# An antibody Fv against the ubiquitin-like domain of dph1

The starting design was an antibody Fv that sat against the ubiquitin-like domain of Schizosaccharomyces pombe dph1, mainly through its heavy chain. All structures and outcomes here were computed, not measured by experiment.

Target: MTNISLTIKAANDQKYAVTVDSESSVLALKEAIAPVADIEKERQRLIYAGRVLKDEESLKTYKIQDGHSIHLVKTLGQ

Starting design: VH: EVQLVQSGAEVKKPGESLKISCKGSGYTFTDFFIGWVRQMPGKGLEWMGIIDPGKGPTRYSPSFQGQVTISADKSISTAYLQWSSLKASDTAMYYCARVQQTPDGYFLDIWGQGTMVTVSS VL: DIQMTQSPSTLSASVGDRVTITCRASQSISTNLAWYQQRPGKAPKLLIYKASTLQSGVPSRFSGSGSGTEFTLTISSLQPDDFATYYCQHSDISSYYSTFGQGTKVEIK

Backbone model:
Amino acid sequence: MTNISLTIKAANDQKYAVTVDSESSVLALKEAIAPVADIEKERQRLIYAGRVLKDEESLKTYKIQDGHSIHLVKTLGQ
Amino acid sequence: EVQLVQSGAEVKKPGESLKISCKGSGYTFTDFFIGWVRQMPGKGLEWMGIIDPGKGPTRYSPSFQGQVTISADKSISTAYLQWSSLKASDTAMYYCARVQQTPDGYFLDIWGQGTMVTVSS
Amino acid sequence: DIQMTQSPSTLSASVGDRVTITCRASQSISTNLAWYQQRPGKAPKLLIYKASTLQSGVPSRFSGSGSGTEFTLTISSLQPDDFATYYCQHSDISSYYSTFGQGTKVEIK
């Protein structure tokens, strides 16, 4: 099992811990965040190292590793 | 390096349409929202609205809802501000800006040089 | 709708002066406030975000403080390049609405 633990930093100094497979897509990460942060995956905008994470990319593409922090904001919506 | 370059100054008559542009370079355009700010001659800054250029959604300040259209073409890294029928009161400097976000707020870290729009009879 | 009120509207100062500009919000905005500088004929430039965080490349003579409804921008020792108009901005991440203060013009005495 190649899981990594990530800290999701959200509004009002909220922090959520999520655990995902290191080979996961960004979309899979958003799915793991949704129940913890109570924000649907379609409304999630994830920012790491100044870059917005794209659903179809893997976490590995962005060099996201165990113990890293990711910013969560809401999208403008559809 | 990181730049927002706006289209040139415009001199128009009331009732004419206009579309001005804001082209981003030196960064991944779809990674940031683009905001628009109006500055009437001798006046302060006014927030107009914002676009997600990757996905397309917009939000407008209440004062500008229904008055302008904000759009983007991500294939050419360009955002637009558009009027269907200009008024003399639309005479102003218009800035685009790159929106930087934090979990609790946002701010405008890179600004275009501005596009002067003059609407006169 | 949140109103941002700056004071003073205009101030005259000399090089070397300590300058303080105040921005007041009509409701609490926590620390969701940015400061911008606009030199004559130029686009605005970000100075400070989150009330007190200095933007990269901005000189350390600029500082910001405050939370809730009252915020200040301070220039510890005014320089020739600092004669400009300064704007505060409130941002609301949930609505993406934003409001600027009316501006404070810093003029040479």
């Amino acid at each position: 099992m190649t899981n990594i633990s990530l800290t999701i930093k959200a509004a009002n100094d909220q922090k959520y811990a999520v655990t995902v497979d290191s080979e996961s897509s960004v979309l899979a990460l958003k799915e793991a965040i949704a129940p913890v942060a109570d924000i649907e995956k379609e409304r999630q905008r994830l920012i790491y190292a100044g870059r917005v994470l794209k659903d179809e990319e893997s976490l590995k593409t962005y060099k996201i590793q165990d113990g890293h922090s990711i910013h969560l904001v809401k999208t403008l919506g559809q | 390096e990181v730049q927002l370059v706006q289209s040139g100054a415009e001199v128009k008559k009331p009732g004419e349409s206009l579309k001005i542009s804001c082209k981003g370079s030196g960064y991944t355009f779809t990674d940031f929202f683009i905001g628009w700010v109006r500055q009437m001659p001798g006046k302060g800054l006014e927030w107009m609205g914002i676009i997600d250029p990757g996905k397309g959604p917009t939000r407008y300040s209440p004062s500008f809802q229904g008055q302008v259209t904000i759009s983007a073409d991500k294939s050419i890294s360009t955002a637009y501000l558009q009027w269907s029928s200009l008024k003399a009161s639309d005479t102003a400097m218009y800035y685009c800006a790159r929106v930087q976000q934090t979990p609790d707020g946002y701010f405008l870290d890179i600004w275009g040089q501005g596009t002067m729009v003059t609407v006169s009879s | 709708d949140i109103q941002m009120t700056q004071s003073p509207s205009t101030l005259s100062a000399s090089v070397g002066d300590r300058v303080t500009i105040t921005c007041r919000a009509s409701q609490s905005i926590s620390t969701n406030l940015a400061w911008y500088q606009q030199r004559p004929g130029k686009a605005p430039k970000l100075l400070i975000y989150k009330a007190s965080t200095l933007q990269s490349g901005v000189p350390s003579r600029f500082s910001g403080s405050g939370s809730g409804t009252e915020f200040t921008l301070t220039i510890s020792s005014l320089q020739p390049d600092d004669f400009a108009t300064y704007y505060c901005q409130h941002s609301d991440i949930s609505s993406y609405y934003s409001t600027f203060g009316q501006g404070t013009k810093v003029e040479i005495k």

Residues are numbered sequentially along each chain, not by an antibody scheme. Heavy CDR1 lay against target R45 and V52, while heavy CDR3 reached from target R45 to A10, N12 and H71. Heavy CDR2 and light CDR3 gathered around target L76, in the tail of the domain.

## 1. Heavy 55 and 59

The first round changed heavy K to L at position 55 and R to D at position 59. The lysine had sat near the like charge of target K30, and the arginine had packed on target L76 and hydrogen-bonded to its backbone.

Following these substitutions, predicted binding was far worse than for the starting design, and no reliable pose emerged. Aspartate cannot donate arginine's hydrogen bond, which may have outweighed any relief from repulsion.

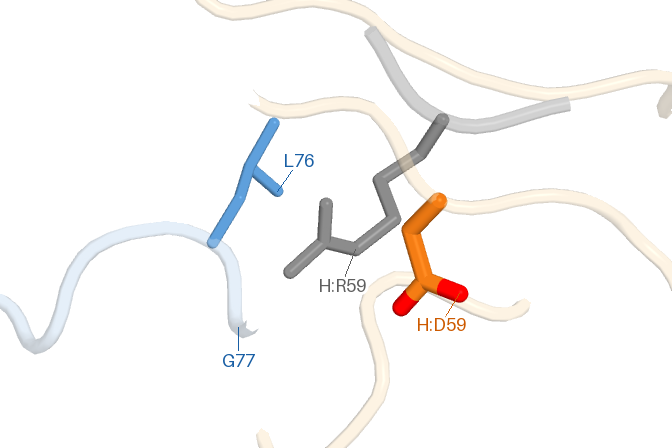
Heavy R to D at position 59 beside target L76 and G77, with the old side chain gray, the new one orange and target residues blue. Throughout, dashed lines are the polar contacts of just the one model drawn; some don't hold up in repeat predictions, and the text doesn't count them.

## 2. Heavy 31, 33 and 58

Next came heavy D to V at position 31, F to R at position 33 and T to Y at position 58. Heavy D31 had touched target R45 and V52, heavy F33 had rested on target R45 and L76, and heavy T58 had grazed that leucine.

This trio, compared with the running best, was predicted to reduce affinity sharply. Its placement was uncertain, but removing an acid and adding a base near target R45 plausibly hurt.

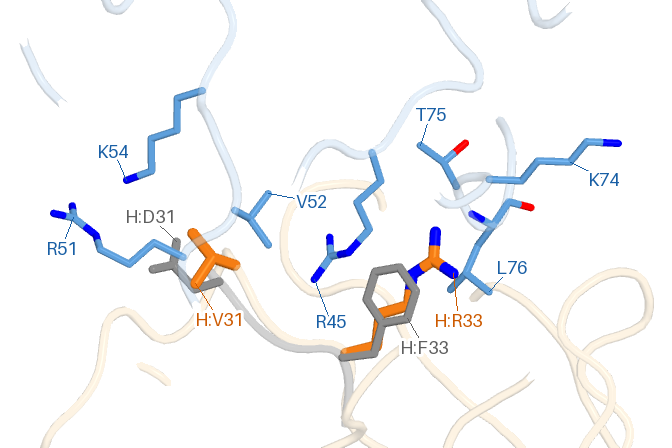
Heavy D to V at position 31 and F to R at position 33, overlaid on the earlier pose near target R45, V52 and L76.

## 3. Light 96

This round changed light Y to F at position 96. The tyrosine had hydrogen-bonded to the backbone of target K74 and packed on target L76.

With this substitution, modelled binding came out far stronger, giving a new running best. The phenylalanine lay against target T75 and L76. Heavy Q101 now bonded to the target K74 backbone and touched V73, while heavy P103 left target K9. Removing the hydroxyl apparently kept the ring's packing and freed that backbone for another partner.

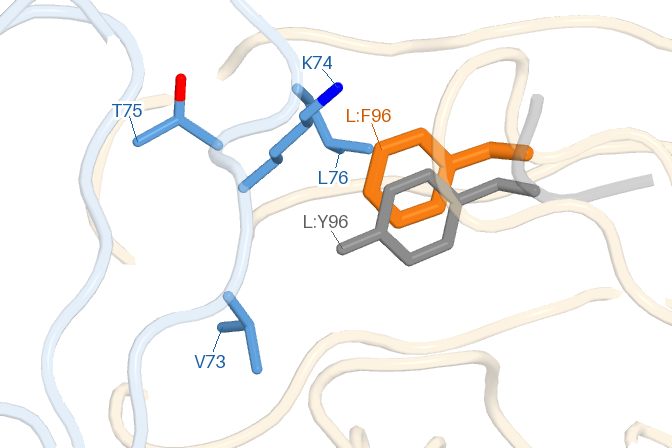
Light Y to F at position 96 beside target V73, K74, T75 and L76.

## 4. Heavy 30, 50 and 106

The substitutions were heavy T to S at position 30, I to Y at position 50 and Y to F at position 106. Only the isoleucine had held a steady contact, with target L76.

The predicted consequence was strengthened binding, and all three were carried forward. The pose shifted: heavy S30 hydrogen-bonded to target K54, while heavy Y50 and F106 made no lasting contact. Heavy D31 gave up its backbone bond to target R45, gaining a salt bridge to target K54 and a backbone-to-backbone bond with target V52. Heavy F32 settled on target G50, and heavy F33 left target L76. This new seating probably explained the gain, though no single substitution could be credited.

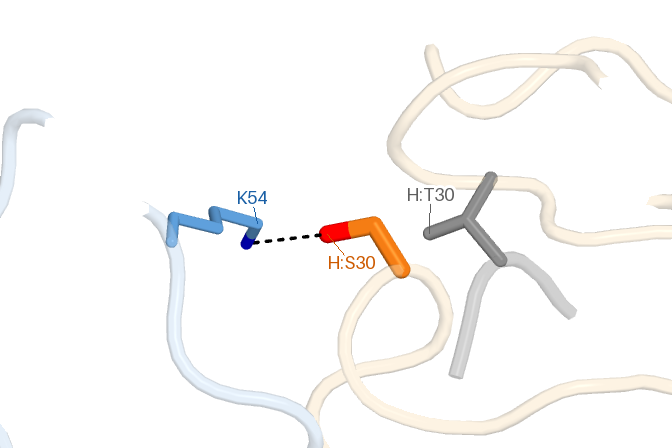
Heavy T to S at position 30 beside target K54.

## 5. Heavy 103 and 104

Here heavy P became F at position 103 and D became Y at position 104. The proline had packed on target A10 and H71; the aspartate had touched target A11 and hydrogen-bonded to the N12 backbone.

Following the pair, the target was expected to be bound far worse than by the running best. No dependable pose was found, perhaps because two aromatic rings crowded a loop lying close to the target's backbone.

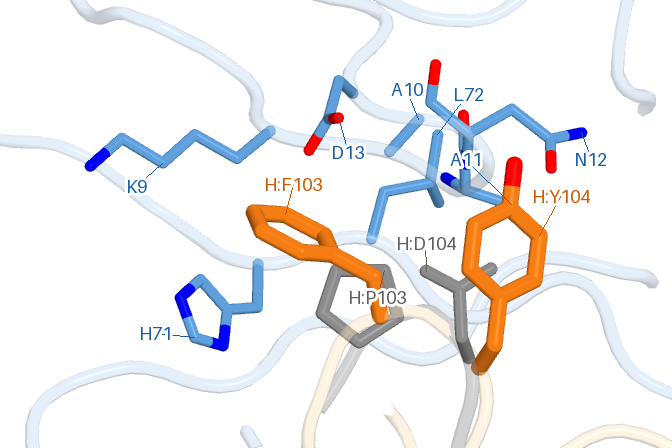
Heavy P to F at position 103 and D to Y at position 104, overlaid on the earlier pose near target A10, N12 and H71.

## 6. Heavy 57, 101 and 104

This round took heavy P to S at position 57, Q to V at position 101 and D to I at position 104. Heavy P57 had brushed target Q78, heavy Q101 had bonded to target R45 and packed on I47, and heavy D104 had held target A11 and N12.

The set was predicted to reduce affinity greatly, and left the pose unresolved. Valine and isoleucine side chains cannot hydrogen-bond, so lost polar anchors were a likely cause.

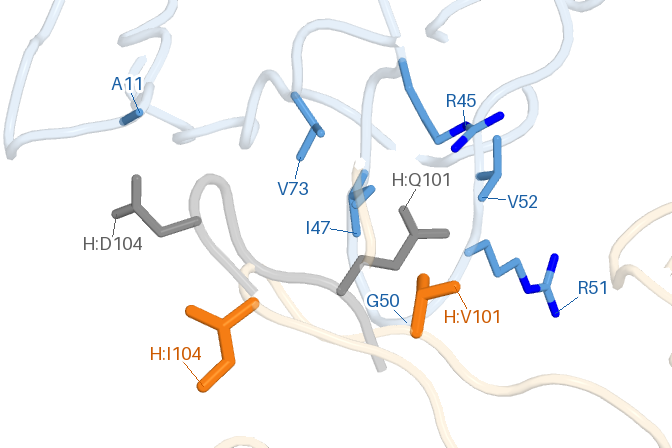
Heavy Q to V at position 101 and D to I at position 104 near target A11, R45 and I47.

## 7. Heavy 103 and 104

Heavy P went to Q at position 103, where it had met target A10 and H71, and D went to F at position 104, where it had met target A11 and N12.

With these substitutions, computed binding came out far weaker, without a trustworthy pose. Polar glutamine did not rescue this loop, though the fault could have lain with either change.

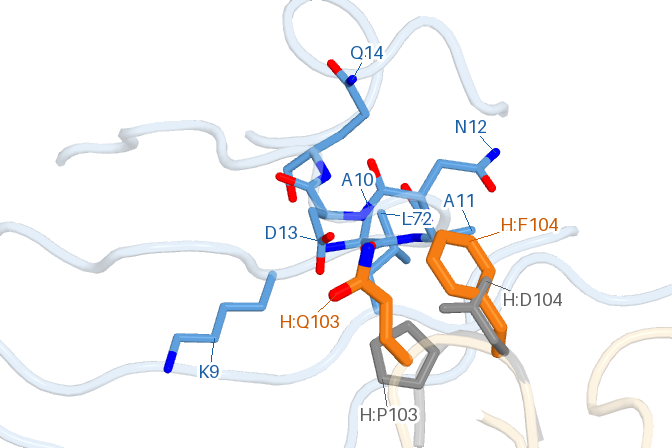
Heavy P to Q at position 103 and D to F at position 104, overlaid on the earlier pose near target A10, A11 and N12.

## 8. Heavy 103

Heavy P to E at position 103 was tried alone, replacing the ring that rested on target A10 and H71.

The predicted consequence was greatly weakened binding, with no settled placement. Since aromatic, neutral polar and acidic replacements had all appeared in poor variants, proline's compact shape and backbone restraint seemed more important than charge.

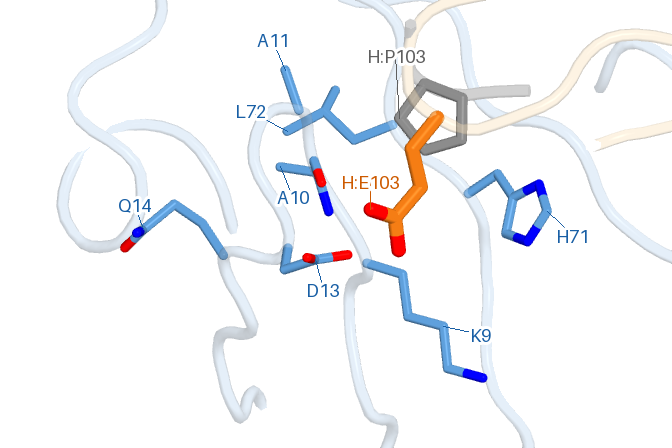
Heavy P to E at position 103, overlaid on the earlier pose near target K9, A10 and H71.

## 9. Heavy 30, 32 and 101

The changes were heavy S to T at position 30, F to E at position 32 and Q to Y at position 101. The serine had bonded to target K54, the phenylalanine had covered target G50 and R51, and the glutamine had engaged target R45 and I47.

Following these substitutions, modelled binding was far worse and the pose unreliable. Three contact residues had changed at once, so the cause could not be assigned.

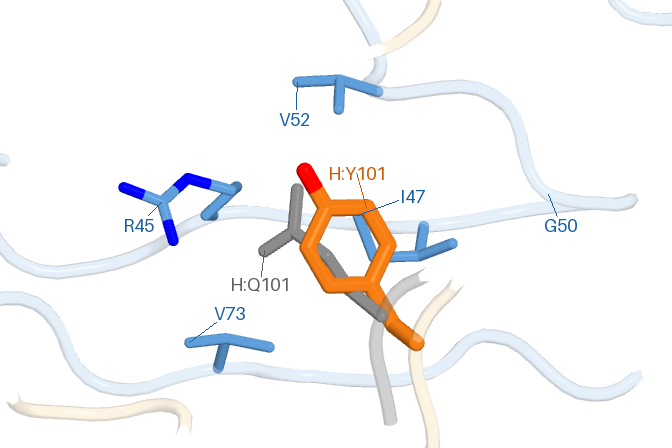
Heavy Q to Y at position 101, overlaid on the earlier pose near target R45, I47 and V73.

## 10. Heavy 33

This round changed heavy F to W at position 33, which had packed on target R45 and V52.

Tryptophan, compared with the running best, was predicted to reduce affinity steeply. No convincing complex formed in the model, suggesting that this site suited phenylalanine's size and shape rather than any aromatic ring.

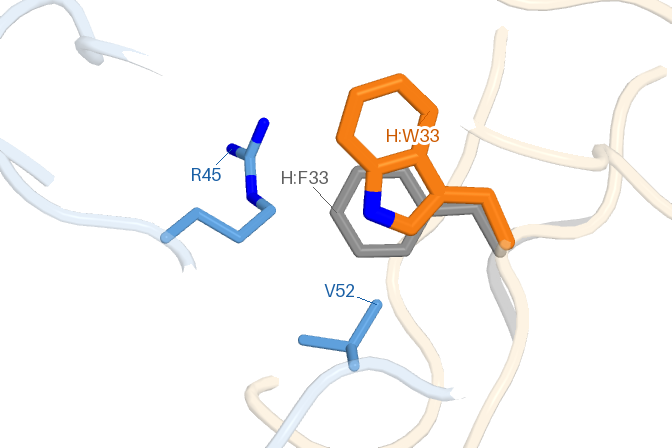
Heavy F to W at position 33, overlaid on the earlier pose beside target R45 and V52.

## 11. Heavy 57 and light 94

Heavy P to T at position 57 came with light S to T at position 94. The proline had only skimmed target Q78, and the serine target K74 and L76.

With this pair, predicted binding came out stronger, and it became the running best. Light T94 packed on target L76, plausibly through its added methyl group. Heavy T57 made no steady contact, but heavy K55 was no longer close to target K30. Better packing, less repulsion or both could have helped.

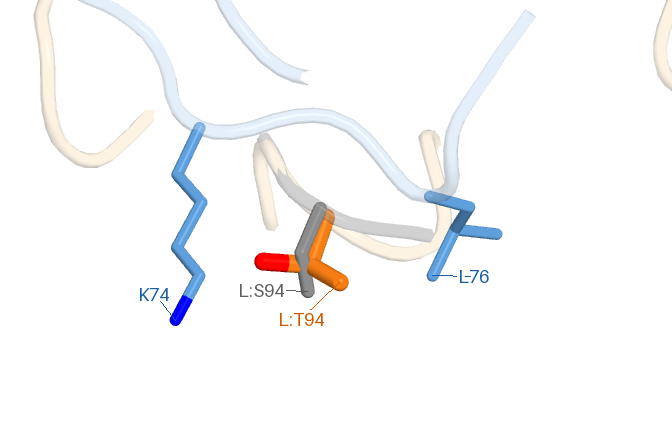
Light S to T at position 94 beside target K74 and L76.

## 12. Heavy 28 and 103

Next were heavy T to V at position 28, which had glanced off target R51, and P to F at position 103, which had sat on target A10 and H71.

The expected consequence was much weaker binding, with the pose in doubt. Heavy D104 was intact, so suspicion again fell on losing the proline, although the valine was never tested alone.

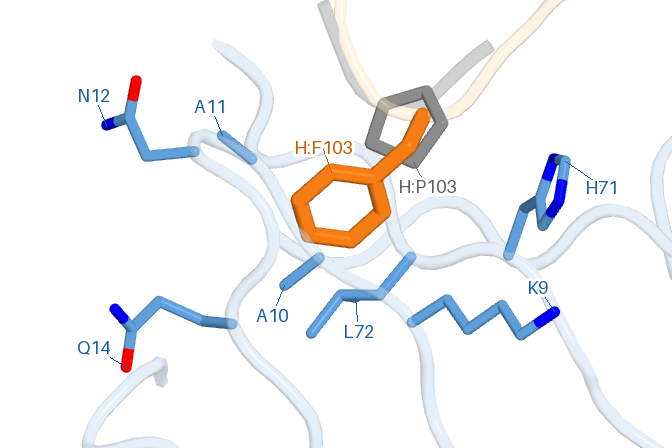
Heavy P to F at position 103, overlaid on the earlier pose near target A10, A11 and H71.

## 13. Heavy 30 and 50, light 94

This round restored three starting residues: heavy S to T at position 30, heavy Y to I at position 50 and light T to S at position 94. Heavy S30 had bonded to target K54, heavy Y50 had lacked a steady partner, and light T94 had packed on target L76.

Following the reversions, the target was predicted to be bound far worse. The pose shifted, and heavy F33, I50 and D52 packed on target L76, which light S94 no longer reached. Heavy CDR1 lost the bond from position 30 to target K54, along with contacts at target G50, R51 and V52. Heavy-chain packing on the tail apparently could not compensate.

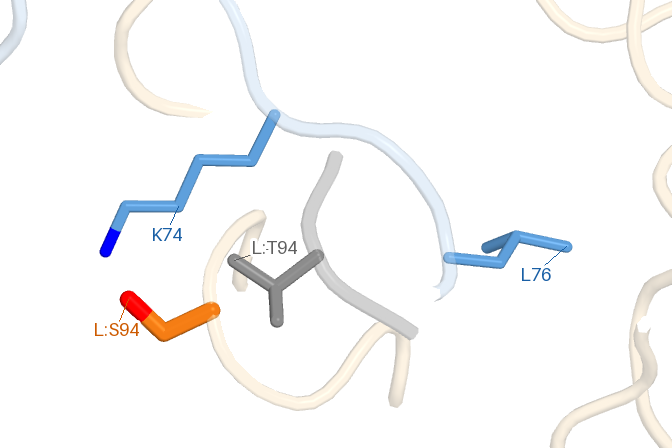
Light T to S at position 94 beside target K74 and L76.

## 14. Heavy 31 and light 93

Heavy D became Y at position 31, and light I became Y at position 93. The aspartate had formed salt bridges with target R51 and K54 and a backbone bond with V52; the isoleucine had packed on target V73.

The two tyrosines were predicted to reduce affinity greatly. Heavy Y31 kept the backbone bond, packed on target R51, K54 and Y62, and hydrogen-bonded to target E57. Light Y93 still touched target V73, while heavy R59 replaced light T94 on target L76. The new contacts probably did not repay the lost salt bridges, though the light-chain change may have contributed.

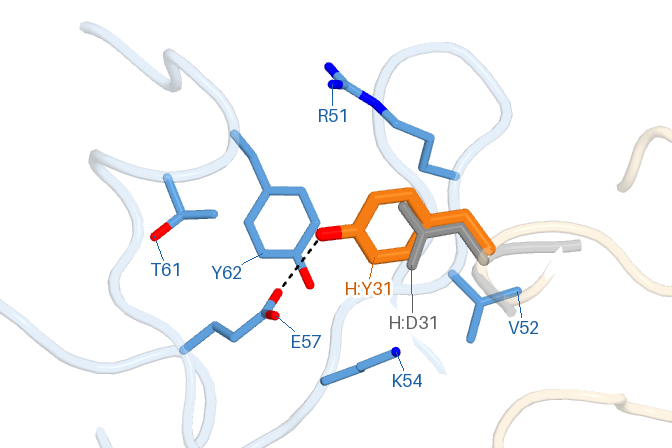
Heavy D to Y at position 31 among target R51, K54, E57 and Y62.

## 15. Heavy 32

Heavy F to L at position 32 replaced the ring lying over target G50 and R51.

With leucine, computed binding came out weaker than for the running best. It scarcely reached target G50 and lost R51. A flat ring likely covers exposed glycine backbone better than a smaller, branched chain.

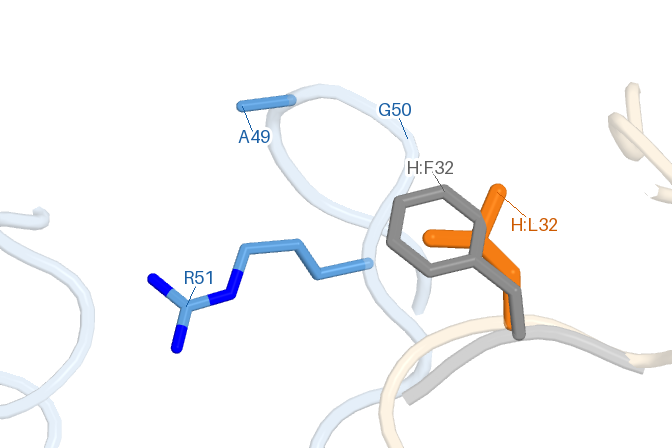
Heavy F to L at position 32 beside target A49, G50 and R51.

## What the predictions favored

The best design came from round 11, with a confidently modelled interface and far better predicted binding than the start. It carried heavy S30, Y50, T57 and F106, and light T94 and F96.

Final design: VH: EVQLVQSGAEVKKPGESLKISCKGSGYTFSDFFIGWVRQMPGKGLEWMGYIDPGKGTTRYSPSFQGQVTISADKSISTAYLQWSSLKASDTAMYYCARVQQTPDGFFLDIWGQGTMVTVSS VL: DIQMTQSPSTLSASVGDRVTITCRASQSISTNLAWYQQRPGKAPKLLIYKASTLQSGVPSRFSGSGSGTEFTLTISSLQPDDFATYYCQHSDITSFYSTFGQGTKVEIK

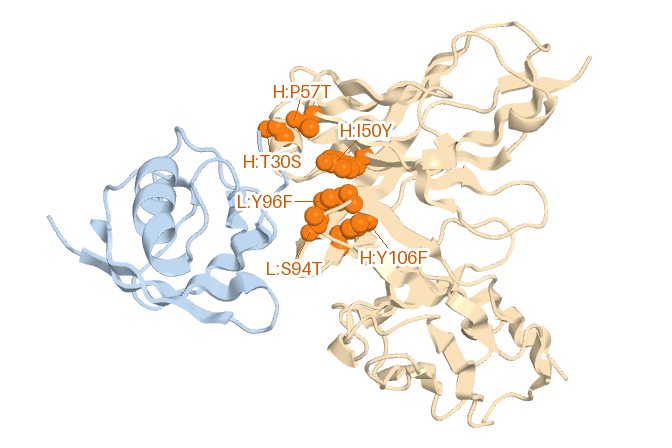
The final complex, with the target pale blue, the binder pale orange and side chains that differ from the start as orange spheres.

The predictions favored heavy CDR1 seated along target G50 to K54: serine at 30 bonding to the lysine, an acid at 31 pairing with target R51 and K54, and phenylalanines at 32 and 33 covering target G50 and V52. In heavy CDR3, they favored glutamine at 101 against target R45 and I47, proline at 103 against target A10 and H71, and aspartate at 104 by the target N12 backbone, although 101 and 104 were never changed alone.

On the light chain, modest packing from I93 and T94 suited target V73 and L76. Phenylalanine was preferred to tyrosine at light 96, even though it was not among the final interface's main contacts.

The changes to avoid, by these predictions, were replacing heavy P103, enlarging heavy F33, shrinking heavy F32 and, less certainly, trading charged or hydrogen-bonding anchors for hydrophobic bulk.